# Side-chain swaps in a helical minibinder against a Moritella periplasmic protein

## The starting design

The starting design is a 72-residue minibinder that lays two helices against a periplasmic protein from Moritella, on a surface made mostly of loops.

Target sequence: MSKWLTAGVSIISIAAVGYFNVFYQPQQDLNRIQFPLQQDCRVNQQECQVQLTPDQTISLSITPFNAKPMTPLSVNLNGTKIDNASISINGVNMTMPGFPTSLKAIKKDKYQAETALAICILGEMLWQADLTVTVAGQPYLIPFQFTTTTH

Starting binder sequence: SNAEMRRIVKRIYQSLMLASMQMIRQTLRDIREAEEEGDKEAEREARAKIEDILVMQMTLQAEYLRLMAALA

Predicted structure:
């Protein structure tokens, strides 16, 4: 008897999560400045810098560098006058969804979030990290790409 | 249509993978806590759970690829 109740609750919970993801989408900020894909730098191999304005530079890294999938990762953002920031890391060569995750201030001009990445059955995964950051009142979207392997 | 079915399958797959990633994040915390406390039995159980979730994720990915190929 209880296994049927437990199975029913599990199915309802999964369906509820699916329903919210399918029908519940956040609004996009229409005055957001879209940056080009930062192809010259891999955030899981080095700290990557982006100049937003002549006076404003940010940097992003994902550490430990070259970490294997399914291990804890830190997303590290540095910059001045950051009002808020979030990151979403999604699969490119295979659909691998990510949560938008807020970066939290850990000290002056330094922001961090914790995450993990899934293993891809194809052996190699190309990820896109979309950094959404508001600096001095202006929102930006800055896409980065990097790869992981299952080995 | 196949295009509409592909979108529905993709959404379901995305929801299941997101749920599995939350399970992974919690289990990684459980492993860290068990290591800090020296609780070897809790560590073994959490590592076994990681393996179960990995098998589930790989199965979902394989079924997703099969369905998307069938709906191409």
């Amino acid at each position: 008897m209880s296994k049927w109740l437990t199975a029913g609750v599990s199915i309802i919970s999964i369906a509820a999560v699916g329903y919210f993801n399918v029908f519940y989408q956040p609004q996009q900020d229409l005055n957001r400045i879209q940056f080009p894909l930062q192809q010259d730098c891999r955030v899981n191999q080095q700290e990557c810098q982006v100049q937003l304005t002549p006076d404003q530079t940010i940097s992003l890294s994902i550490t430990p560098f070259n970490a294997k999938p399914m291990t804890p990762l830190s997303v590290n953002l540095n910059g001045t006058k950051i009002d808020n920031a979030s990151i979403s890391i999604n699969g490119v060569n295979m659909t691998m969804p990510g949560f938008p995750t807020s970066l939290k201030a850990i000290k002056k001009d330094k922001y961090q979030a914790e995450t993990a990445l899934a293993i891809c059955i194809l052996g190699e995964m190309l990820w896109q990290a979309d950094l959404t950051v508001t600096v001095a009142g202006q929102p930006y979207l800055i896409p980065f790409q990097f790869t992981t392997t299952t080995h | 249509s196949n295009a509409e079915m592909r979108r529905i399958v993709k959404r379901i797959y995305q929801s299941l993978m997101l749920a599995s990633m939350q399970m992974i994040r919690q289990t990684l915390r459980d492993i860290r806590e068990a290591e800090e406390e020296g609780d070897k039995e809790a560590e073994r159980e959490a590592r076994a759970k990681i393996e179960d979730i990995l098998v589930m994720q790989m199965t979902l990915q394989a079924e997703y690829l099969r369905l998307m190929a069938a709906l191409a």

All structures and effects on binding described here are computed predictions, and none comes from a laboratory measurement.

On the binder's first helix, Tyr13, Gln14, Met17 and Leu18 follow the target loop from Thr95 to Phe99, with Tyr13 hydrogen bonding to the backbone of Thr95. Binder Gln22 and Arg25 also meet target Phe99, while binder Met21 lies against target Ala116, Leu117 and Ala118. Further along, binder Ile24 and Leu28 reach target Met70 and Pro72, respectively. Binder Ser15 and Leu16 contact Gly18 and Ile14 near the target's amino terminus.

On the second helix, Leu54, Met58, Gln61 and Leu65 cover a hydrophobic surface formed by the target's Met70, Met94, Met96, Ile119 and Ile121. Each candidate below carries one swap and is compared with the baseline, meaning the best design up to that point.

## M58L

Met58, on the binder's second helix, rests against target Ile121. With leucine in its place, the modelled interaction gets stronger, and M58L enters the baseline.

Leu58 keeps the contact with Ile121, although binder Leu65 loses its own. The contacts alone do not explain the gain, but leucine has fewer rotatable bonds than methionine and may give up less freedom on settling against the target.

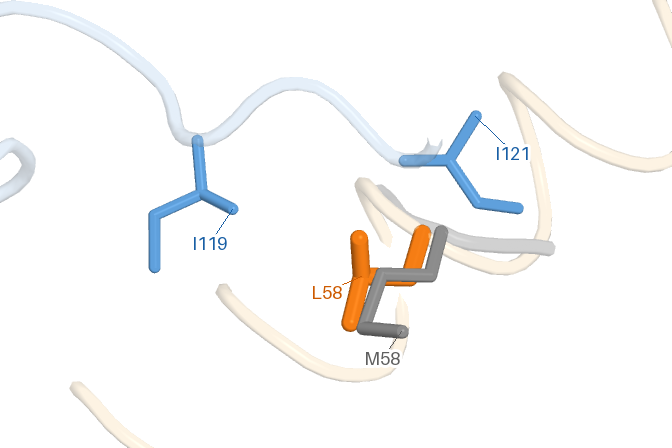
The M58L swap beside target Ile119 and Ile121, with the old side chain in gray, the new one in orange and target residues in blue. Each close-up shows one of several predicted models, with close polar atoms joined by dashes; the text follows the consensus of the predictions, so the two can differ.

## L18M

Binder Leu18 lies across Pro97, Gly98 and Phe99 of the target. Swapping it for methionine leaves the modelled interaction essentially unchanged, so the baseline keeps leucine.

Met18 still meets Pro97 and Phe99, though no longer Gly98. A flexible hydrophobic side chain of similar volume appears to cover this loop about equally well.

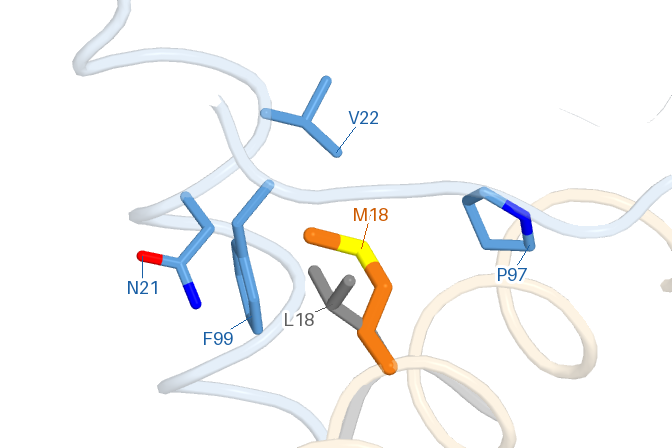
L18M with target Asn21, Val22, Pro97 and Phe99, the old binder superimposed on the new pose.

## L58P

This candidate puts proline in place of binder Leu58, which contacts target Ile121. The modelled interaction becomes far weaker, and Leu58 stays.

The binder cannot be placed reliably, so no new contacts can be described. Proline lacks the backbone amide hydrogen that a helix uses for its internal bonding, and it probably distorts the second helix where that helix meets the target.

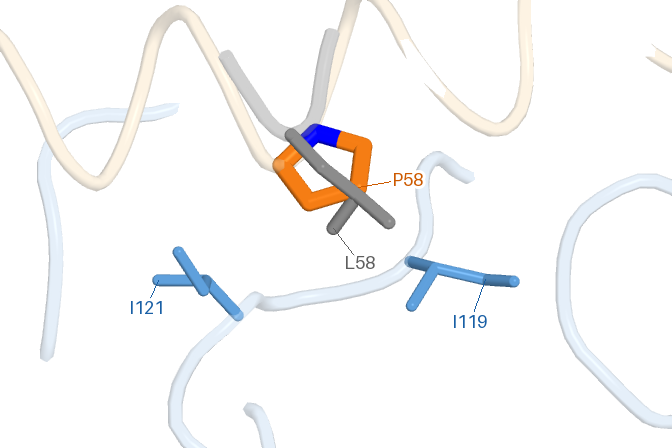
L58P overlaid on the earlier pose, near target Ile119 and Ile121.

## Y64S

Tyr64 on the second helix only grazes target Met94 and Thr95. When serine replaces it, the modelled interaction weakens sharply, and the swap is dropped.

No dependable pose emerges, and the slight contacts of tyrosine hardly account for so large a loss. The ring may help hold the binder's helices together, and serine also favors helical structure less. Light contact with the target does not make a residue dispensable.

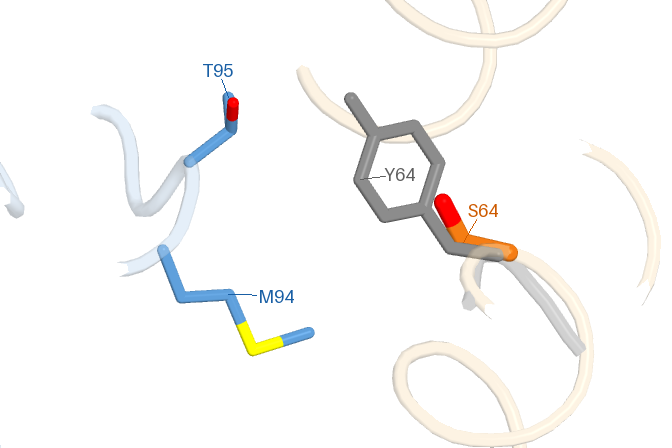
Y64S placed on the earlier pose, with target Met94 and Thr95.

## M21N

Binder Met21, on the first helix, sits against target Ala116, Leu117 and Ala118. Asparagine here makes the modelled interaction much weaker, and the baseline is unchanged.

The prediction leaves the binder's position uncertain. A short, polar amide probably cannot fill the space that methionine occupies, and burying it against nonpolar side chains would cost it hydrogen bonds to water.

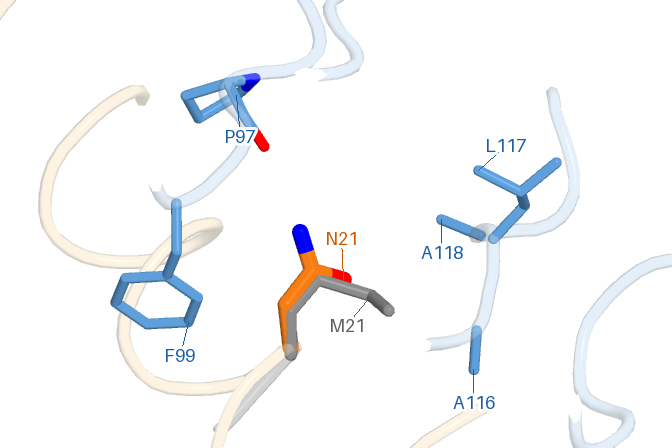
M21N superimposed on the earlier pose, among target Pro97, Phe99, Ala116, Leu117 and Ala118.

## M21Q

Glutamine is next to replace binder Met21 against the target stretch from Ala116 to Ala118. The modelled interaction again gets far weaker, and methionine is retained.

This candidate also lacks a trustworthy pose. Since glutamine is close to methionine in length, reach alone is unlikely to explain both results. Together they suggest that the site needs a nonpolar side chain.

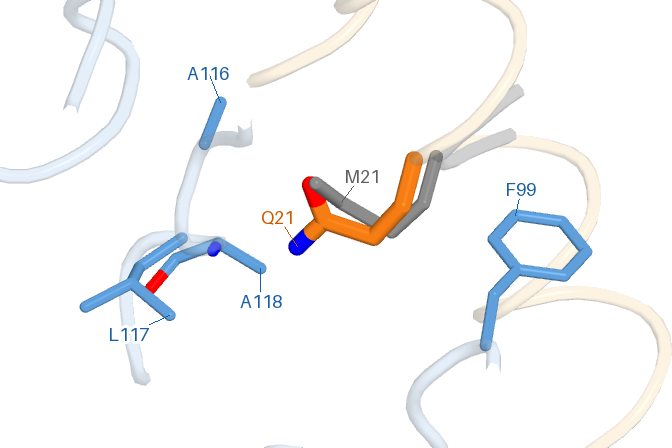
M21Q on the earlier pose, with target Phe99, Ala116, Leu117 and Ala118.

## Q61I

Binder Gln61 nestles among target Met94, Met96 and Ile121 and hydrogen bonds to the backbone of Ile119 and Ile121. Changing it to isoleucine greatly weakens the modelled interaction, so Gln61 remains.

There is no reliable arrangement to inspect. Isoleucine matches the hydrophobic surroundings, but its side chain cannot form hydrogen bonds and would presumably leave the target's backbone groups without a partner.

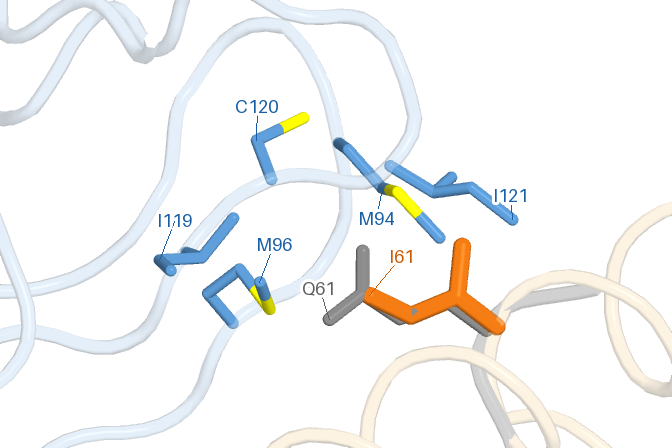
Q61I overlaid on the earlier pose, among target Met94, Met96, Ile119, Cys120 and Ile121.

## Q61W

The same binder glutamine, with its bonds to the backbone of target Ile119 and Ile121, now becomes tryptophan. The result is a far weaker modelled interaction, and the candidate is set aside.

The binder's placement is again unresolved. Tryptophan can donate a hydrogen bond, but it lacks glutamine's accepting oxygen and is much bulkier. Both swaps at this position point to a need for a slender side chain that can pair with the loop's backbone.

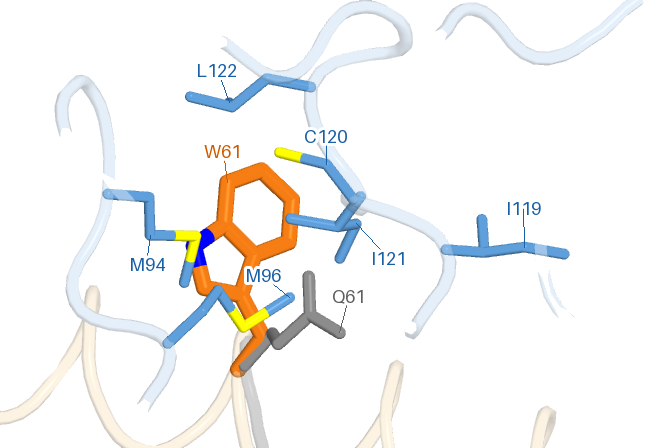
Q61W placed on the earlier pose, with target Met94, Met96 and Ile119 through Leu122.

## I50Q

Ile50, on the binder's second helix, makes only glancing contact with target Met70. With glutamine there, the modelled interaction stays about the same, and the baseline keeps isoleucine.

Gln50 brushes Met70 just as lightly. The position probably lies at the rim of the interface, where a polar group can remain in contact with water.

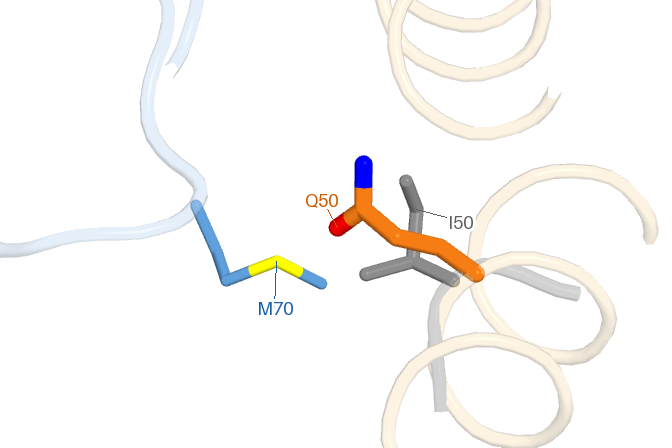
I50Q beside target Met70, the old binder superimposed on the new pose.

## R25L

In the current baseline, binder Arg25 hydrogen bonds to target Thr101 and Thr115. Replacing it with leucine strengthens the modelled interaction, and R25L is carried forward alongside M58L.

Leu25 lies against target Phe99, Ala116 and the strand residue Thr115, and binder Leu28 gains a contact with target Thr71. Exposed hydrogen bonds compete with water and often contribute little, so extending the first helix's hydrophobic face plausibly more than repays their loss.

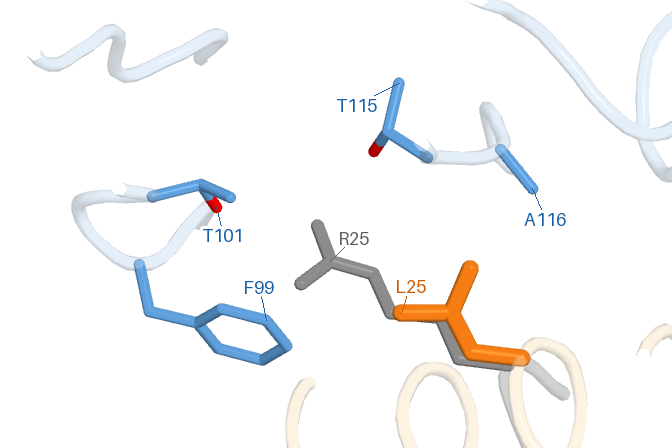
R25L with target Phe99, Thr101, Thr115 and Ala116.

## L18V

Valine takes the place of binder Leu18, which spans target Pro97, Gly98 and Phe99. The modelled interaction gets weaker, and leucine is kept.

Val18 touches Pro97 and Phe99 but not Gly98. Methionine gives up that same contact without penalty, so the likelier causes are valine's shorter reach and its branching next to the backbone, which suits a helix less well.

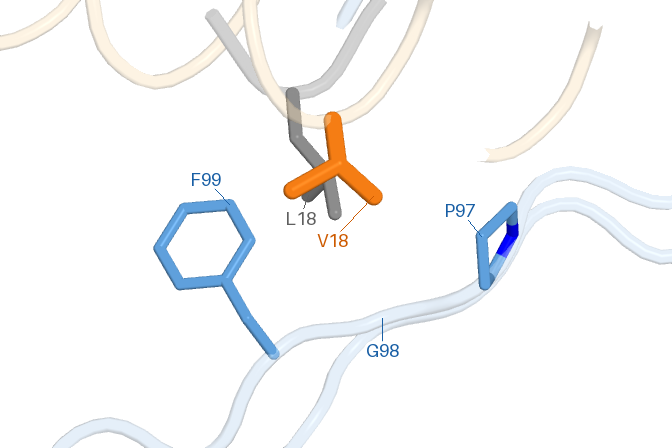
L18V against target Pro97, Gly98 and Phe99.

## Q22L

Binder Gln22, one turn along the first helix, leans on target Phe99. A swap to leucine yields a weaker modelled interaction and is not adopted.

Leu22 still contacts Phe99, while binder Leu28 loses its contact with target Thr71. The helix may shift slightly, or this position may be exposed enough to prefer a polar residue. An aromatic neighbor is evidently not reason enough to add hydrophobicity.

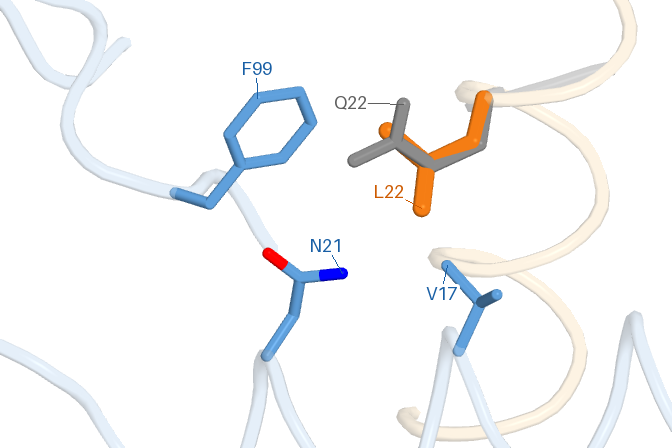
Q22L with target Val17, Asn21 and Phe99, the old binder overlaid on the new pose.

## A62F

Ala62 on the second helix scarcely reaches target Ile121. Phenylalanine at this position makes the modelled interaction far weaker, so alanine stays.

Phe62 does press against Ile121, but binder Leu28 parts from target Thr71, and binder Tyr64 from target Thr95. These losses at separate ends of the interface suggest that the ring acts as a wedge, gaining a local contact while disturbing the overall fit.

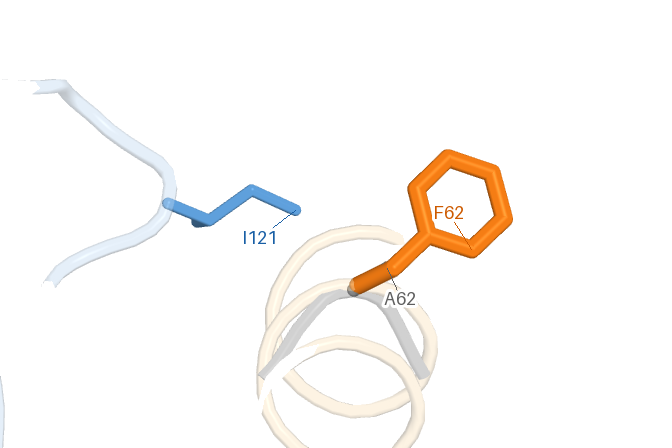
A62F next to target Ile121.

## K10Y

Lys10, early in the binder's first helix, lies just within reach of target Thr95. On its replacement by tyrosine, the modelled interaction weakens, and the baseline retains lysine.

Tyr10 makes fuller contact with Thr95, so the contacts do not explain the decline. A charged, helix-favoring residue may simply suit this edge of the site better.

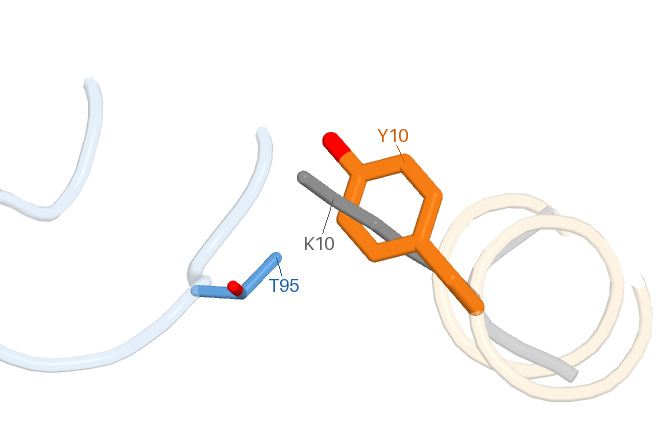
K10Y next to target Thr95.

## L54K

Binder Leu54 touches both Met70 and Ile119 of the target. With lysine here, the modelled interaction grows stronger, and L54K joins M58L and R25L in the baseline.

Lys54 keeps the contact with Ile119 but not with Met70. Nearby, binder Gln57 now rests on target Ala118 and hydrogen bonds to the backbone of Ile119. The benefit may therefore be indirect: lysine's hydrocarbon stem could preserve some packing while letting the helix settle so that Gln57 engages the loop.

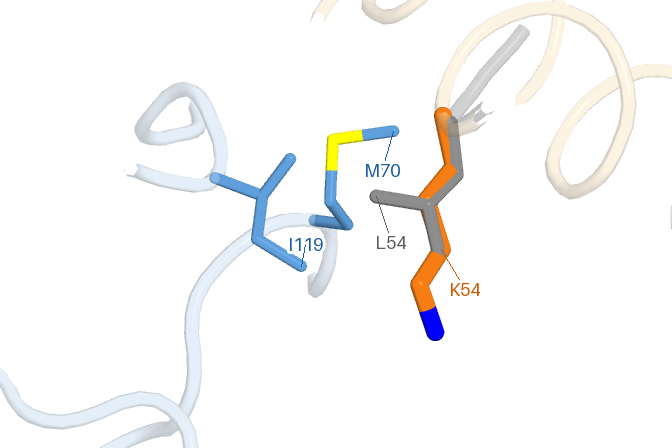
L54K with target Met70 and Ile119.

## I24L

Ile24 on the binder's first helix contacts target Met70. Exchanging it for its isomer leucine makes the modelled interaction stronger, and the swap is kept.

Leu24 reaches target Ala116 as well as Met70, while binder Met21 loses contact with Ala116 and binder Gln22 with target Phe99. Since volume is unchanged, the gain probably reflects shape: branching farther from the backbone may fit better between these target loops, and it also favors the helix.

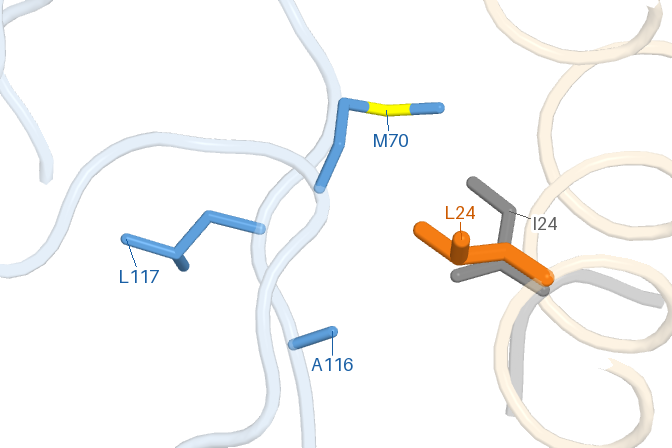
I24L with target Met70, Ala116 and Leu117.

## I24L+R25L+L54K+M58L

The best design overall combines I24L+R25L+L54K+M58L. Its modelled interaction is far stronger than that of the starting design, and its interface is predicted with confidence.

Final binder sequence: SNAEMRRIVKRIYQSLMLASMQMLLQTLRDIREAEEEGDKEAEREARAKIEDIKVMQLTLQAEYLRLMAALA

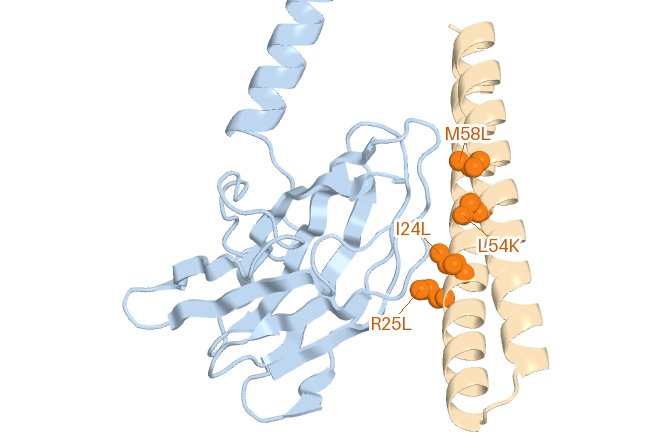
The whole final complex, with the target in pale blue, the binder in pale orange and the side chains of I24L+R25L+L54K+M58L as orange spheres.

## What the target wants from a binder

The predictions favor a first helix with a continuous face of medium-sized hydrophobic side chains. Leucine or methionine at binder position 18 covers target Pro97 and Phe99, methionine at 21 meets target Leu117 and Ala118, and leucines at 24 and 25 together cover target Met70, Thr115 and Ala116. Binder Tyr13, Gln14, Met17 and Leu28 extend this face, although no swap tests them.

On the second helix, they favor glutamines that bond to the target's backbone amid nonpolar packing. Binder Gln61 pairs with target Ile119 and Ile121, and binder Gln57 with Ile119. Beside them, leucine is preferred at 58 and lysine at 54, which in the final design touches both target Met70 and Ile119.

The predictions argue most strongly against polar amides at binder position 21, hydrophobic replacements for Gln61, proline at 58, a bulky ring at 62 and serine in place of Tyr64. Valine at 18, leucine at 22 and tyrosine at 10 carry smaller penalties, while position 50 tolerates glutamine. Added hydrophobic surface appears to help predicted binding only where it fits without displacing the rest of the interface.